# Nanobody substitutions against elongation factor 1-beta

Target, elongation factor 1-beta from Candidatus Bathyarchaeota archaeon: MKERLVMVQLKIFPENNEVNLEKLKRDITSVLPQTMNIKKIVEEDLAYGYKVLKAFITMPEETEGGTTKLEEIISSVSGVTQVDVELVWRYEF

Starting nanobody, the first current lead, numbered sequentially: QVQLVESGGGLVQAGGSLRLSCAASGFTISDYAMAWYRQAPGKEREWVAAIISVLDETKYADSVKGRFTISRDNAKNTVYLQMNSLKPEDTAVYYCYVTRYNDYWGQGTQVTVSA

Predicted structure:
Amino acid sequence: MKERLVMVQLKIFPENNEVNLEKLKRDITSVLPQTMNIKKIVEEDLAYGYKVLKAFITMPEETEGGTTKLEEIISSVSGVTQVDVELVWRYEF
Amino acid sequence: QVQLVESGGGLVQAGGSLRLSCAASGFTISDYAMAWYRQAPGKEREWVAAIISVLDETKYADSVKGRFTISRDNAKNTVYLQMNSLKPEDTAVYYCYVTRYNDYWGQGTQVTVSA
């Protein structure tokens, strides 16, 4: 029986422009449960040295709490001030 | 408003080639997974190929692997299906597909492969 996956596209806002983004990526990776998999993270410039992370994460479509669960997990990481879910789409064909 | 418009279908002899186009509007194709499906008369719609632009991934159904190639042109917001070595069993209406939260389908383009 095939597990149905969704792709969640999010923006992750560091609390300031001094947050070590490589450490932040590692910390985010370390807190995710095994069912939530980072497919890609890119850095996006917003203004004068301040960057946000744009992340693409797969998770089961039937995850309890939906994307709110993923948001809570990432928001708990030190150095994260805001998490915005931009898009959710089915990842399977 | 999401819209998908397929074109490029037609009648072709077995062994021939066609290139299908899917022009997208209302969203940016590089942000989503897009796919081609086909439906032969009296059969269920079946998946053919997919492109996941953000991951640089392409996937193919076994029945078309090695013969069909999915690609994109981000500047034209268009996805393509290059179909080579066509067989009569490839005869179908071909549909472009995107999933965002809901599924979106084009109206389809007919491909007929004669023996």

The structures and binding outcomes here are all computed, not measured, so experiments could disagree with them.

## D31S + E57F

Problem: In CDR1, Asp31 lightly touches the target's Gln9 and Trp89. In CDR2, Glu57 hydrogen-bonds to the target's Tyr91. What happens to binding of the target when the binder carries D31S + E57F?

Solution: Binding probably deteriorates, and the starting design remains the current lead. Neither new side chain is placed with confidence. Phe57 cannot replace the hydrogen bond from Glu57, a likely part of the loss, though the two substitutions are not separated.

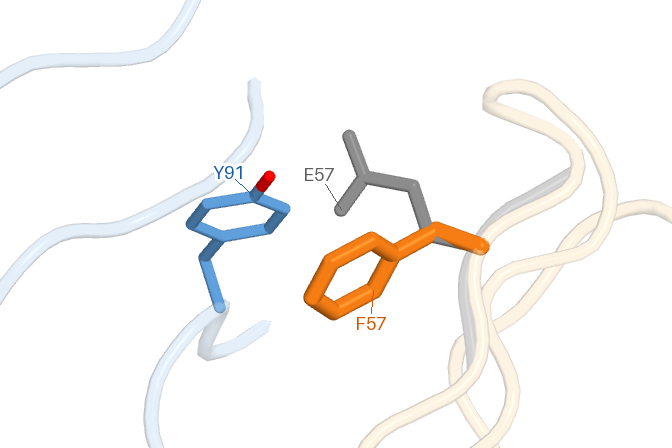
Close-up of E57F laid onto the earlier design's pose, with the old side chain gray, the new one orange and the target's Tyr91 blue. Dashes in these pictures mark polar contacts in a single prediction; the text goes by what most predictions agree on, which may be fewer bonds.

## T99M

Problem: Thr99, in CDR3, lies against the target's Arg90. Does T99M weaken or strengthen binding to the target?

Solution: It is predicted to weaken it, so the current lead is unchanged. The model gives no trustworthy position for Met99. Perhaps the longer side chain lacks room in this loop as it stands, but the contacts do not settle the matter.

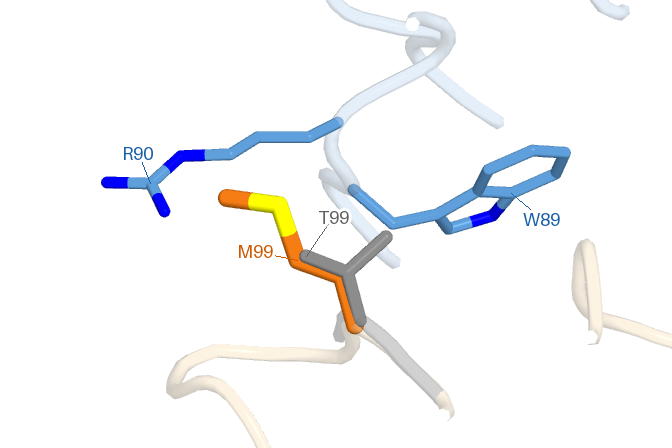
Close-up of T99M laid onto the earlier design's pose, with the target's Trp89 and Arg90.

## L55T

Problem: Leu55, in CDR2, rests against the target's Lys39 and Lys40. Does L55T give this binder better affinity for the target than the current lead has?

Solution: No, the prediction is poorer affinity, and Leu55 stays. Thr55 has no reliable modelled placement. Being smaller and more polar, it probably offers less greasy surface to the carbon chains of the two lysines.

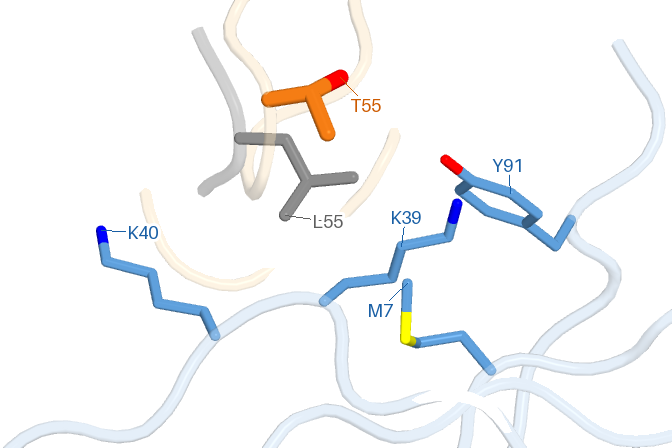
Close-up of L55T, with the target's Met7, Lys39, Lys40 and Tyr91.

## T99M + R100G

Problem: Two CDR3 neighbors change together. Thr99 lies against the target's Arg90, while Arg100 only grazes its Val88 and Trp89. What happens to binding of the target when the binder carries T99M + R100G?

Solution: Binding probably improves, and this design becomes the current lead. Met99 now rests against Trp89, and Gly100 lightly touches Leu87, Val88 and Trp89. Elsewhere, the binder's Lys59 reaches Phe93 and Tyr101 reaches Leu87, while Val54 loses its backbone hydrogen bond to Lys40. T99M alone was predicted to be worse, so the small glycine may give Met99 the room it needs.

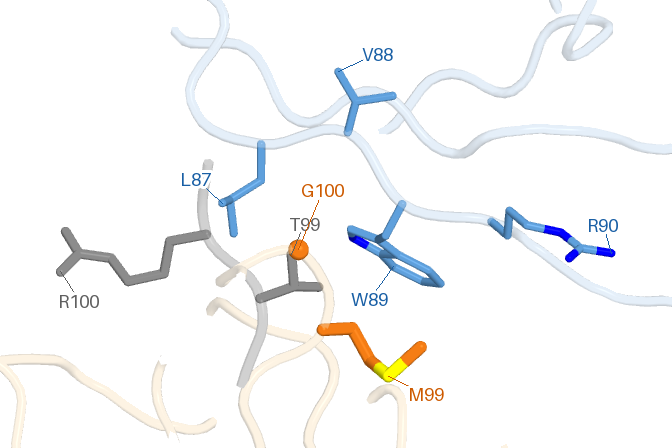
Close-up of T99M + R100G with the old binder laid onto the new pose, and the target's Leu87, Val88, Trp89 and Arg90.

## D31E + A33T

Problem: Both positions are in CDR1. Asp31 forms a salt bridge with the target's Lys54 and a backbone hydrogen bond to its Gln9, but sits near the like-charged Glu44. Ala33 nestles against the target's Trp89. Does D31E + A33T weaken or strengthen binding to the target?

Solution: It probably weakens it, and the current lead stands. Neither replacement is confidently placed. Glu31 keeps the negative charge, so charge alone does not explain the result; the bulkier, more polar Thr33 may suit Trp89 less well. The pair leaves the blame undivided.

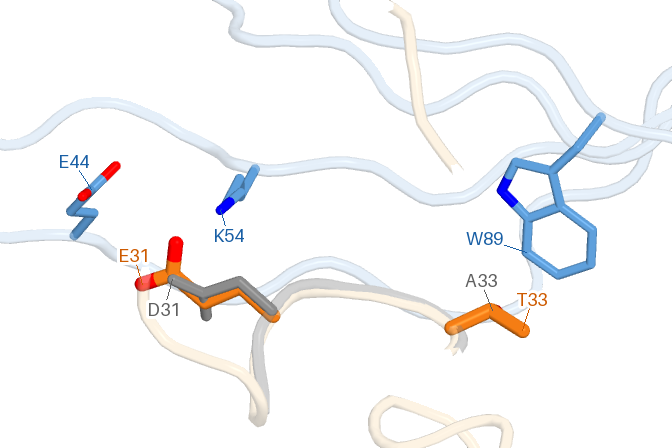
Close-up of D31E + A33T laid onto the earlier design's pose, with the target's Glu44, Lys54 and Trp89.

## L55F + G100R

Problem: Leu55 in CDR2 now rests against the target's Lys39 and Tyr91. Gly100 in CDR3 lightly touches Leu87, Val88 and Trp89. Does L55F + G100R give this binder better affinity for the target than the current lead has?

Solution: No, the predicted affinity is far poorer, and neither substitution is kept. The model is unsure where both new side chains go. Each is much larger than the one it replaces, so crowding is a plausible cause, at either position or both.

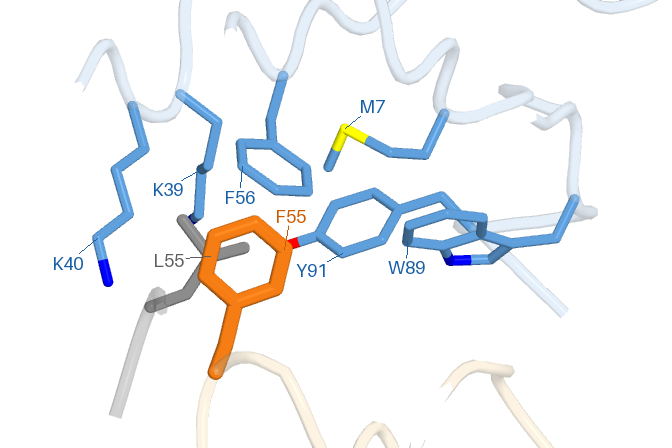
Close-up of L55F, with the target's Met7, Lys39, Lys40, Phe56, Trp89 and Tyr91.

## K59Q + G100N

Problem: Lys59, in CDR2, lies along the target's Phe93. Gly100, in CDR3, makes its light contacts with Leu87, Val88 and Trp89. What happens to binding of the target when the binder carries K59Q + G100N?

Solution: Binding probably deteriorates by a large margin, leaving the current lead in place. No dependable pose emerges for Gln59 or Asn100. Gln59 lacks the positive charge of lysine, and Asn100 adds bulk where glycine had none; either could contribute.

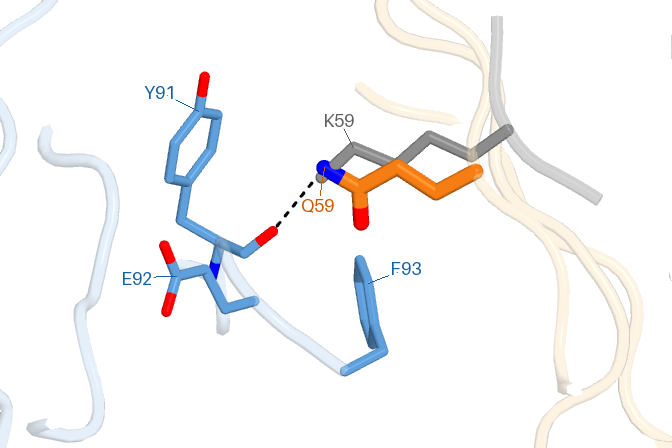
Close-up of K59Q, with the target's Tyr91, Glu92 and Phe93.

## V54I + Y101F

Problem: Val54, in CDR2, sits against the target's Lys40 and Phe56. Tyr101, in CDR3, covers its Leu87. Does V54I + Y101F weaken or strengthen binding to the target?

Solution: It is predicted to strengthen it, and the design carrying both becomes the current lead. Ile54 still meets Phe56, and Phe101 still covers Leu87. Asp31 loses its backbone hydrogen bond to Gln9, and Leu55 its contact with Tyr91. The gain may come from greasier side chains facing greasy target residues, but the pair hides which one matters.

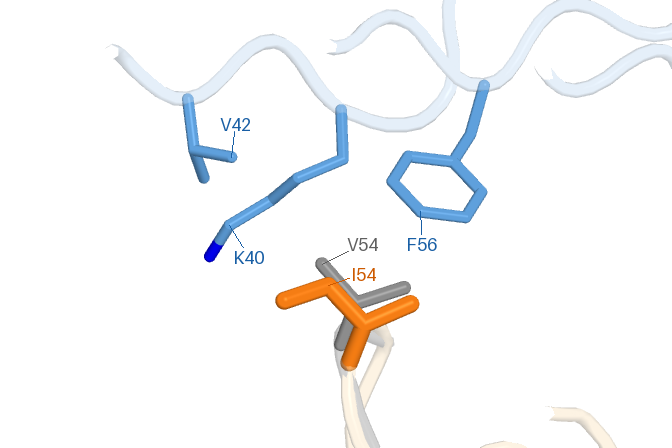
Close-up of V54I, with the target's Lys40, Val42 and Phe56.

## D31E + I54T

Problem: Asp31, in CDR1, now only brushes the target's Gln9. Ile54, in CDR2, rests on its Phe56. Does D31E + I54T give this binder better affinity for the target than the current lead has?

Solution: Probably not; affinity is expected to be poorer, and the current lead holds. Glu31 has no lasting contact. Thr54 still meets Phe56 and even gains a backbone hydrogen bond to Lys40, so contacts alone do not explain the loss. Threonine's smaller greasy surface may be part of it.

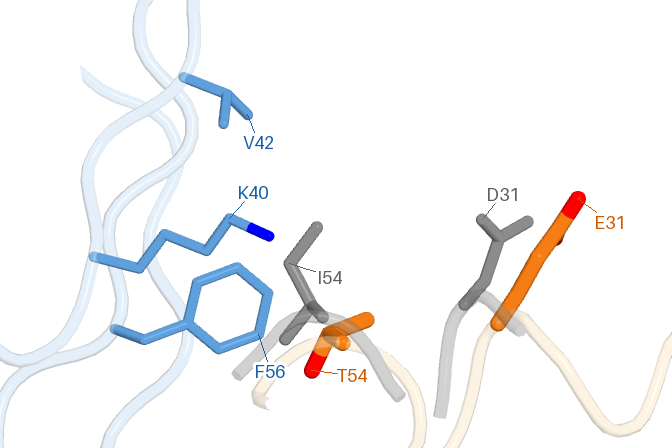
Close-up of D31E + I54T, with the target's Lys40, Val42 and Phe56.

## I54V + E57D

Problem: Both residues are in CDR2. Ile54 rests on the target's Phe56. Glu57 forms a salt bridge with Lys39 and a hydrogen bond to Tyr91. What happens to binding of the target when the binder carries I54V + E57D?

Solution: Binding probably deteriorates, and both original residues stay. Val54 keeps Phe56, but Asp57 holds no steady contact, and the binder's Ile52 loses Tyr91. Aspartate has the same charge on a shorter side chain, so reach may be the problem, though I54V could also contribute.

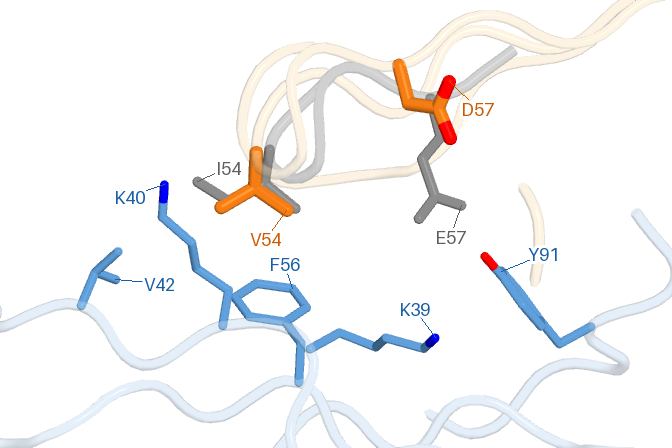
Close-up of I54V + E57D, with the target's Lys39, Lys40, Val42, Phe56 and Tyr91.

## A50L

Problem: Ala50, in CDR2, has no steady contact with the target. Does A50L weaken or strengthen binding to the target?

Solution: It probably strengthens it, and A50L joins the current lead. Leu50 lightly touches Trp89, Tyr91 and Phe93, and Ile54 regains a backbone hydrogen bond to Lys40. The likely reason is that a larger greasy side chain suits this aromatic patch. With only one substitution, the predicted gain belongs to A50L.

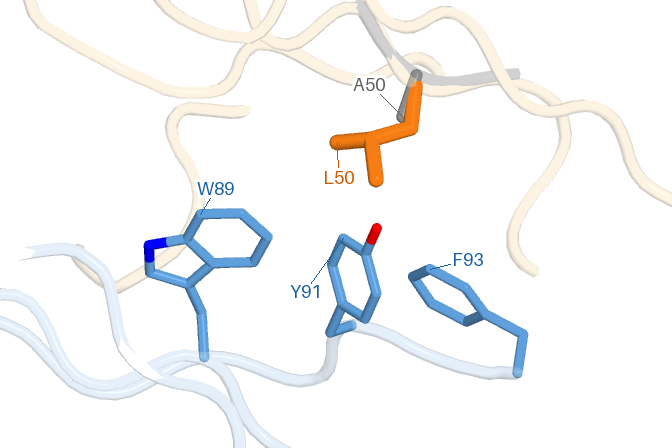
Close-up of A50L, with the target's Trp89, Tyr91 and Phe93.

## I54W + M99Y

Problem: Ile54, in CDR2, meets the target's Lys40 and Phe56 and has a backbone hydrogen bond to Lys40. Met99, in CDR3, rests against Trp89 and Phe93. Does I54W + M99Y give this binder better affinity for the target than the current lead has?

Solution: No, far poorer affinity is predicted, and the current lead is unchanged. Neither aromatic side chain settles into a confident pose. Both are bulky and rigid, so they may not fit where Ile and Met do; which one costs more is unknown.

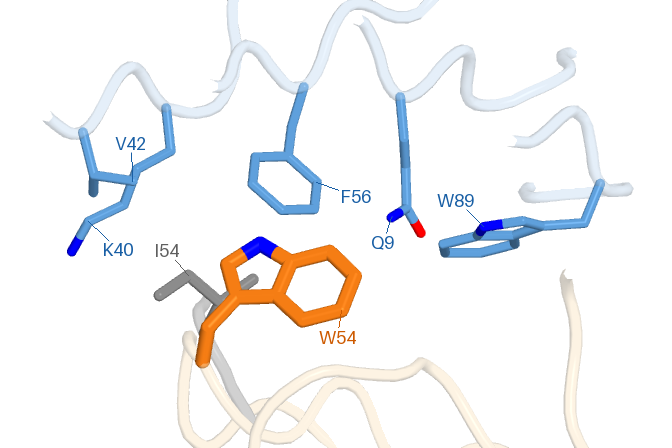
Close-up of I54W laid onto the earlier design's pose, with the target's Gln9, Lys40, Val42, Phe56 and Trp89.

## D31F + E57W

Problem: Asp31, in CDR1, brushes the target's Gln9. Glu57, in CDR2, pairs with Lys39 through a salt bridge and both hydrogen-bonds to and lies against Tyr91. What happens to binding of the target when the binder carries D31F + E57W?

Solution: Binding probably deteriorates severely, so neither substitution is carried forward. Phe31 and Trp57 are both left without a reliable placement. Tryptophan has no negative charge to offer Lys39, a likely contributor, but D31F is not ruled out.

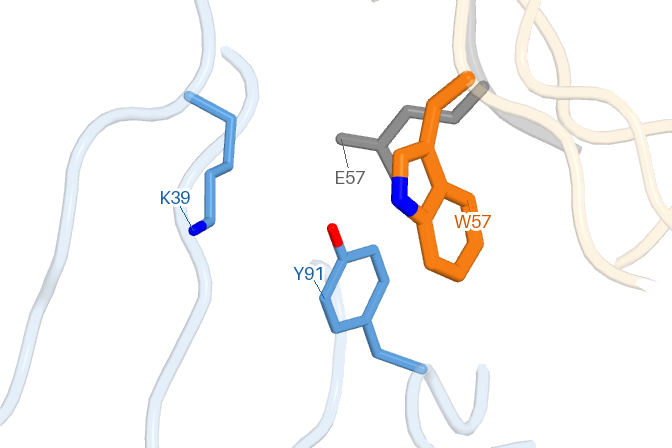
Close-up of E57W, with the target's Lys39 and Tyr91.

## K59I + F101L

Problem: Lys59, in CDR2, forms a salt bridge with the target's Glu92 and a hydrogen bond to the backbone of Tyr91. Phe101, in CDR3, covers Leu87. Does K59I + F101L weaken or strengthen binding to the target?

Solution: It is predicted to weaken it greatly, and the current lead stays. Ile59 touches Tyr91 but, being uncharged, cannot pair with Glu92. Leu101 finds no steady contact, and Met99 loses Phe93. Lost charge pairing and lost aromatic cover may both matter.

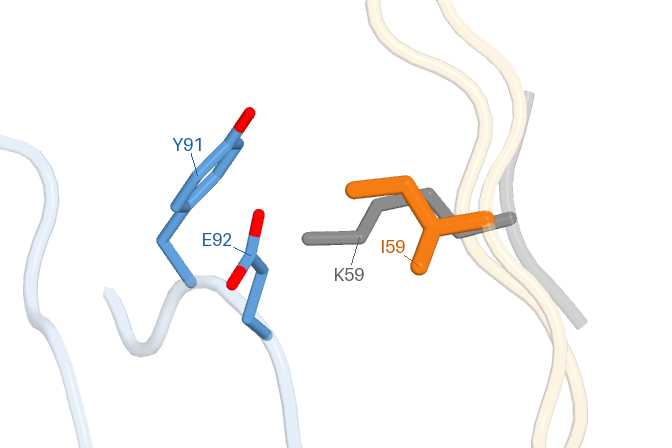
Close-up of K59I, with the target's Tyr91 and Glu92.

## I54G + F101M

Problem: Ile54, in CDR2, lies on the target's Lys40 and Phe56, with a backbone hydrogen bond to Lys40. Phe101, in CDR3, covers Leu87. Does I54G + F101M give this binder better affinity for the target than the current lead has?

Solution: No, affinity is expected to be much poorer, and both residues are retained. Gly54 keeps the backbone hydrogen bond but has no side chain to cover Phe56; Leu55 moves against that residue instead. Met101 makes no steady contact, Glu57 loses its salt bridge with Lys39, and Met99 loses Phe93. Lost greasy contact is the likely theme, shared between the two sites.

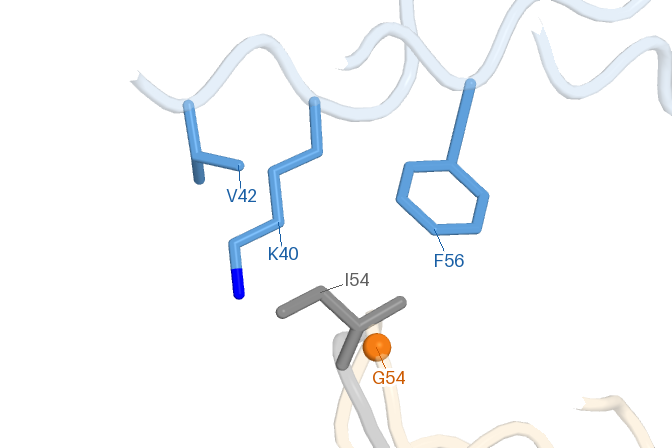
Close-up of I54G, with the target's Lys40, Val42 and Phe56.

## Y32D + G100Q

Problem: Tyr32, in CDR1, rests against the target's Leu87. Gly100, in CDR3, lightly touches Leu87, Val88 and Trp89. What happens to binding of the target when the binder carries Y32D + G100Q?

Solution: Binding probably deteriorates, and the current lead remains. Asp32 has no steady contact, while Gln100 gains one with Leu87. Lys59 now lies against Glu92 but loses its hydrogen bond to Tyr91's backbone, Met99 loses Phe93, and the binder's Lys65 comes near the like-charged Lys2 of the target. A charged aspartate is probably a poor partner for Leu87, though G100Q may share the blame.

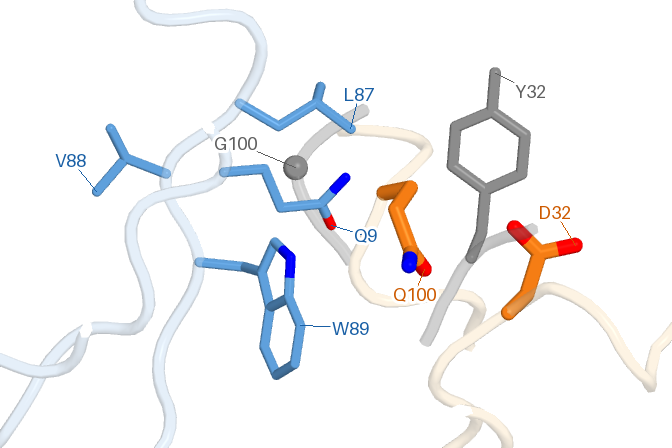
Close-up of Y32D + G100Q, with the target's Gln9, Leu87, Val88 and Trp89.

## E57I + F101Y

Problem: Glu57, in CDR2, holds its salt bridge with the target's Lys39 and its hydrogen bond to Tyr91. Phe101, in CDR3, covers Leu87. Does E57I + F101Y weaken or strengthen binding to the target?

Solution: It probably weakens it by a wide margin, and the current lead is kept. Neither new side chain is confidently placed. Ile57 can make neither the salt bridge nor the hydrogen bond, a likely cause, but the effect of F101Y cannot be separated.

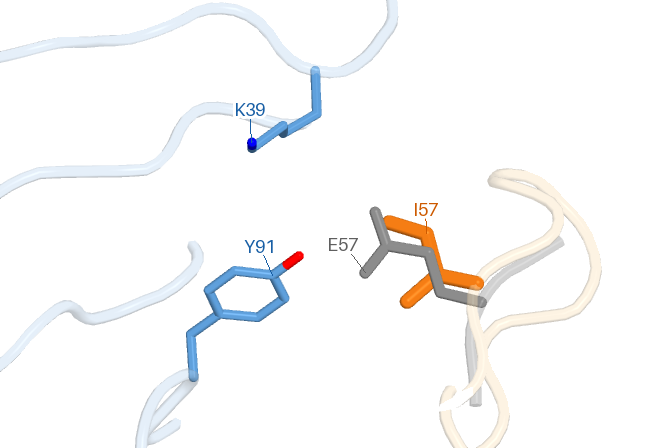
Close-up of E57I, with the target's Lys39 and Tyr91.

## The final design

The overall best is the design carrying V54I + T99M + R100G + Y101F + A50L, predicted to bind far better than the starting nanobody.

Final design: QVQLVESGGGLVQAGGSLRLSCAASGFTISDYAMAWYRQAPGKEREWVALIISILDETKYADSVKGRFTISRDNAKNTVYLQMNSLKPEDTAVYYCYVMGFNDYWGQGTQVTVSA

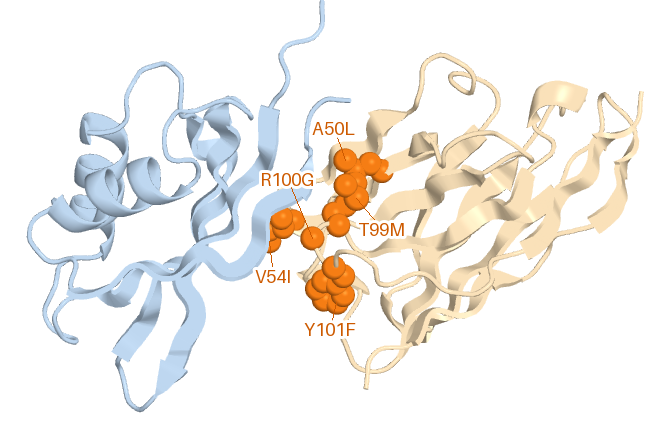
The whole final complex, with the target pale blue, the binder pale orange and the side chains that differ from the start shown as orange spheres.

## What this target wants from a binder

The predictions favor a greasy center flanked by charge pairs. In CDR2, position 50 gains from leucine beside the target's aromatic residues, the clearest lesson because it was tested alone. Position 54 favors isoleucine over Phe56; valine, threonine, glycine and tryptophan all appear in weaker designs, though always with a partner. Leucine suits position 55, where threonine alone is predicted to be worse.

Charge matters at the edges. Glu57 faces Lys39 and Tyr91, and Lys59 faces Glu92. Every replacement tried at either position came in a weaker pair, so keeping both is favored but not proven.

In CDR3, Met99 seems to need a small neighbor: keep glycine at 100 and avoid larger residues there. Phenylalanine at 101 looks best over Leu87. In CDR1, the predictions favor keeping Tyr32 against Leu87, the small Ala33 by Trp89, and Asp31, whose contacts are slight and whose role is least clear.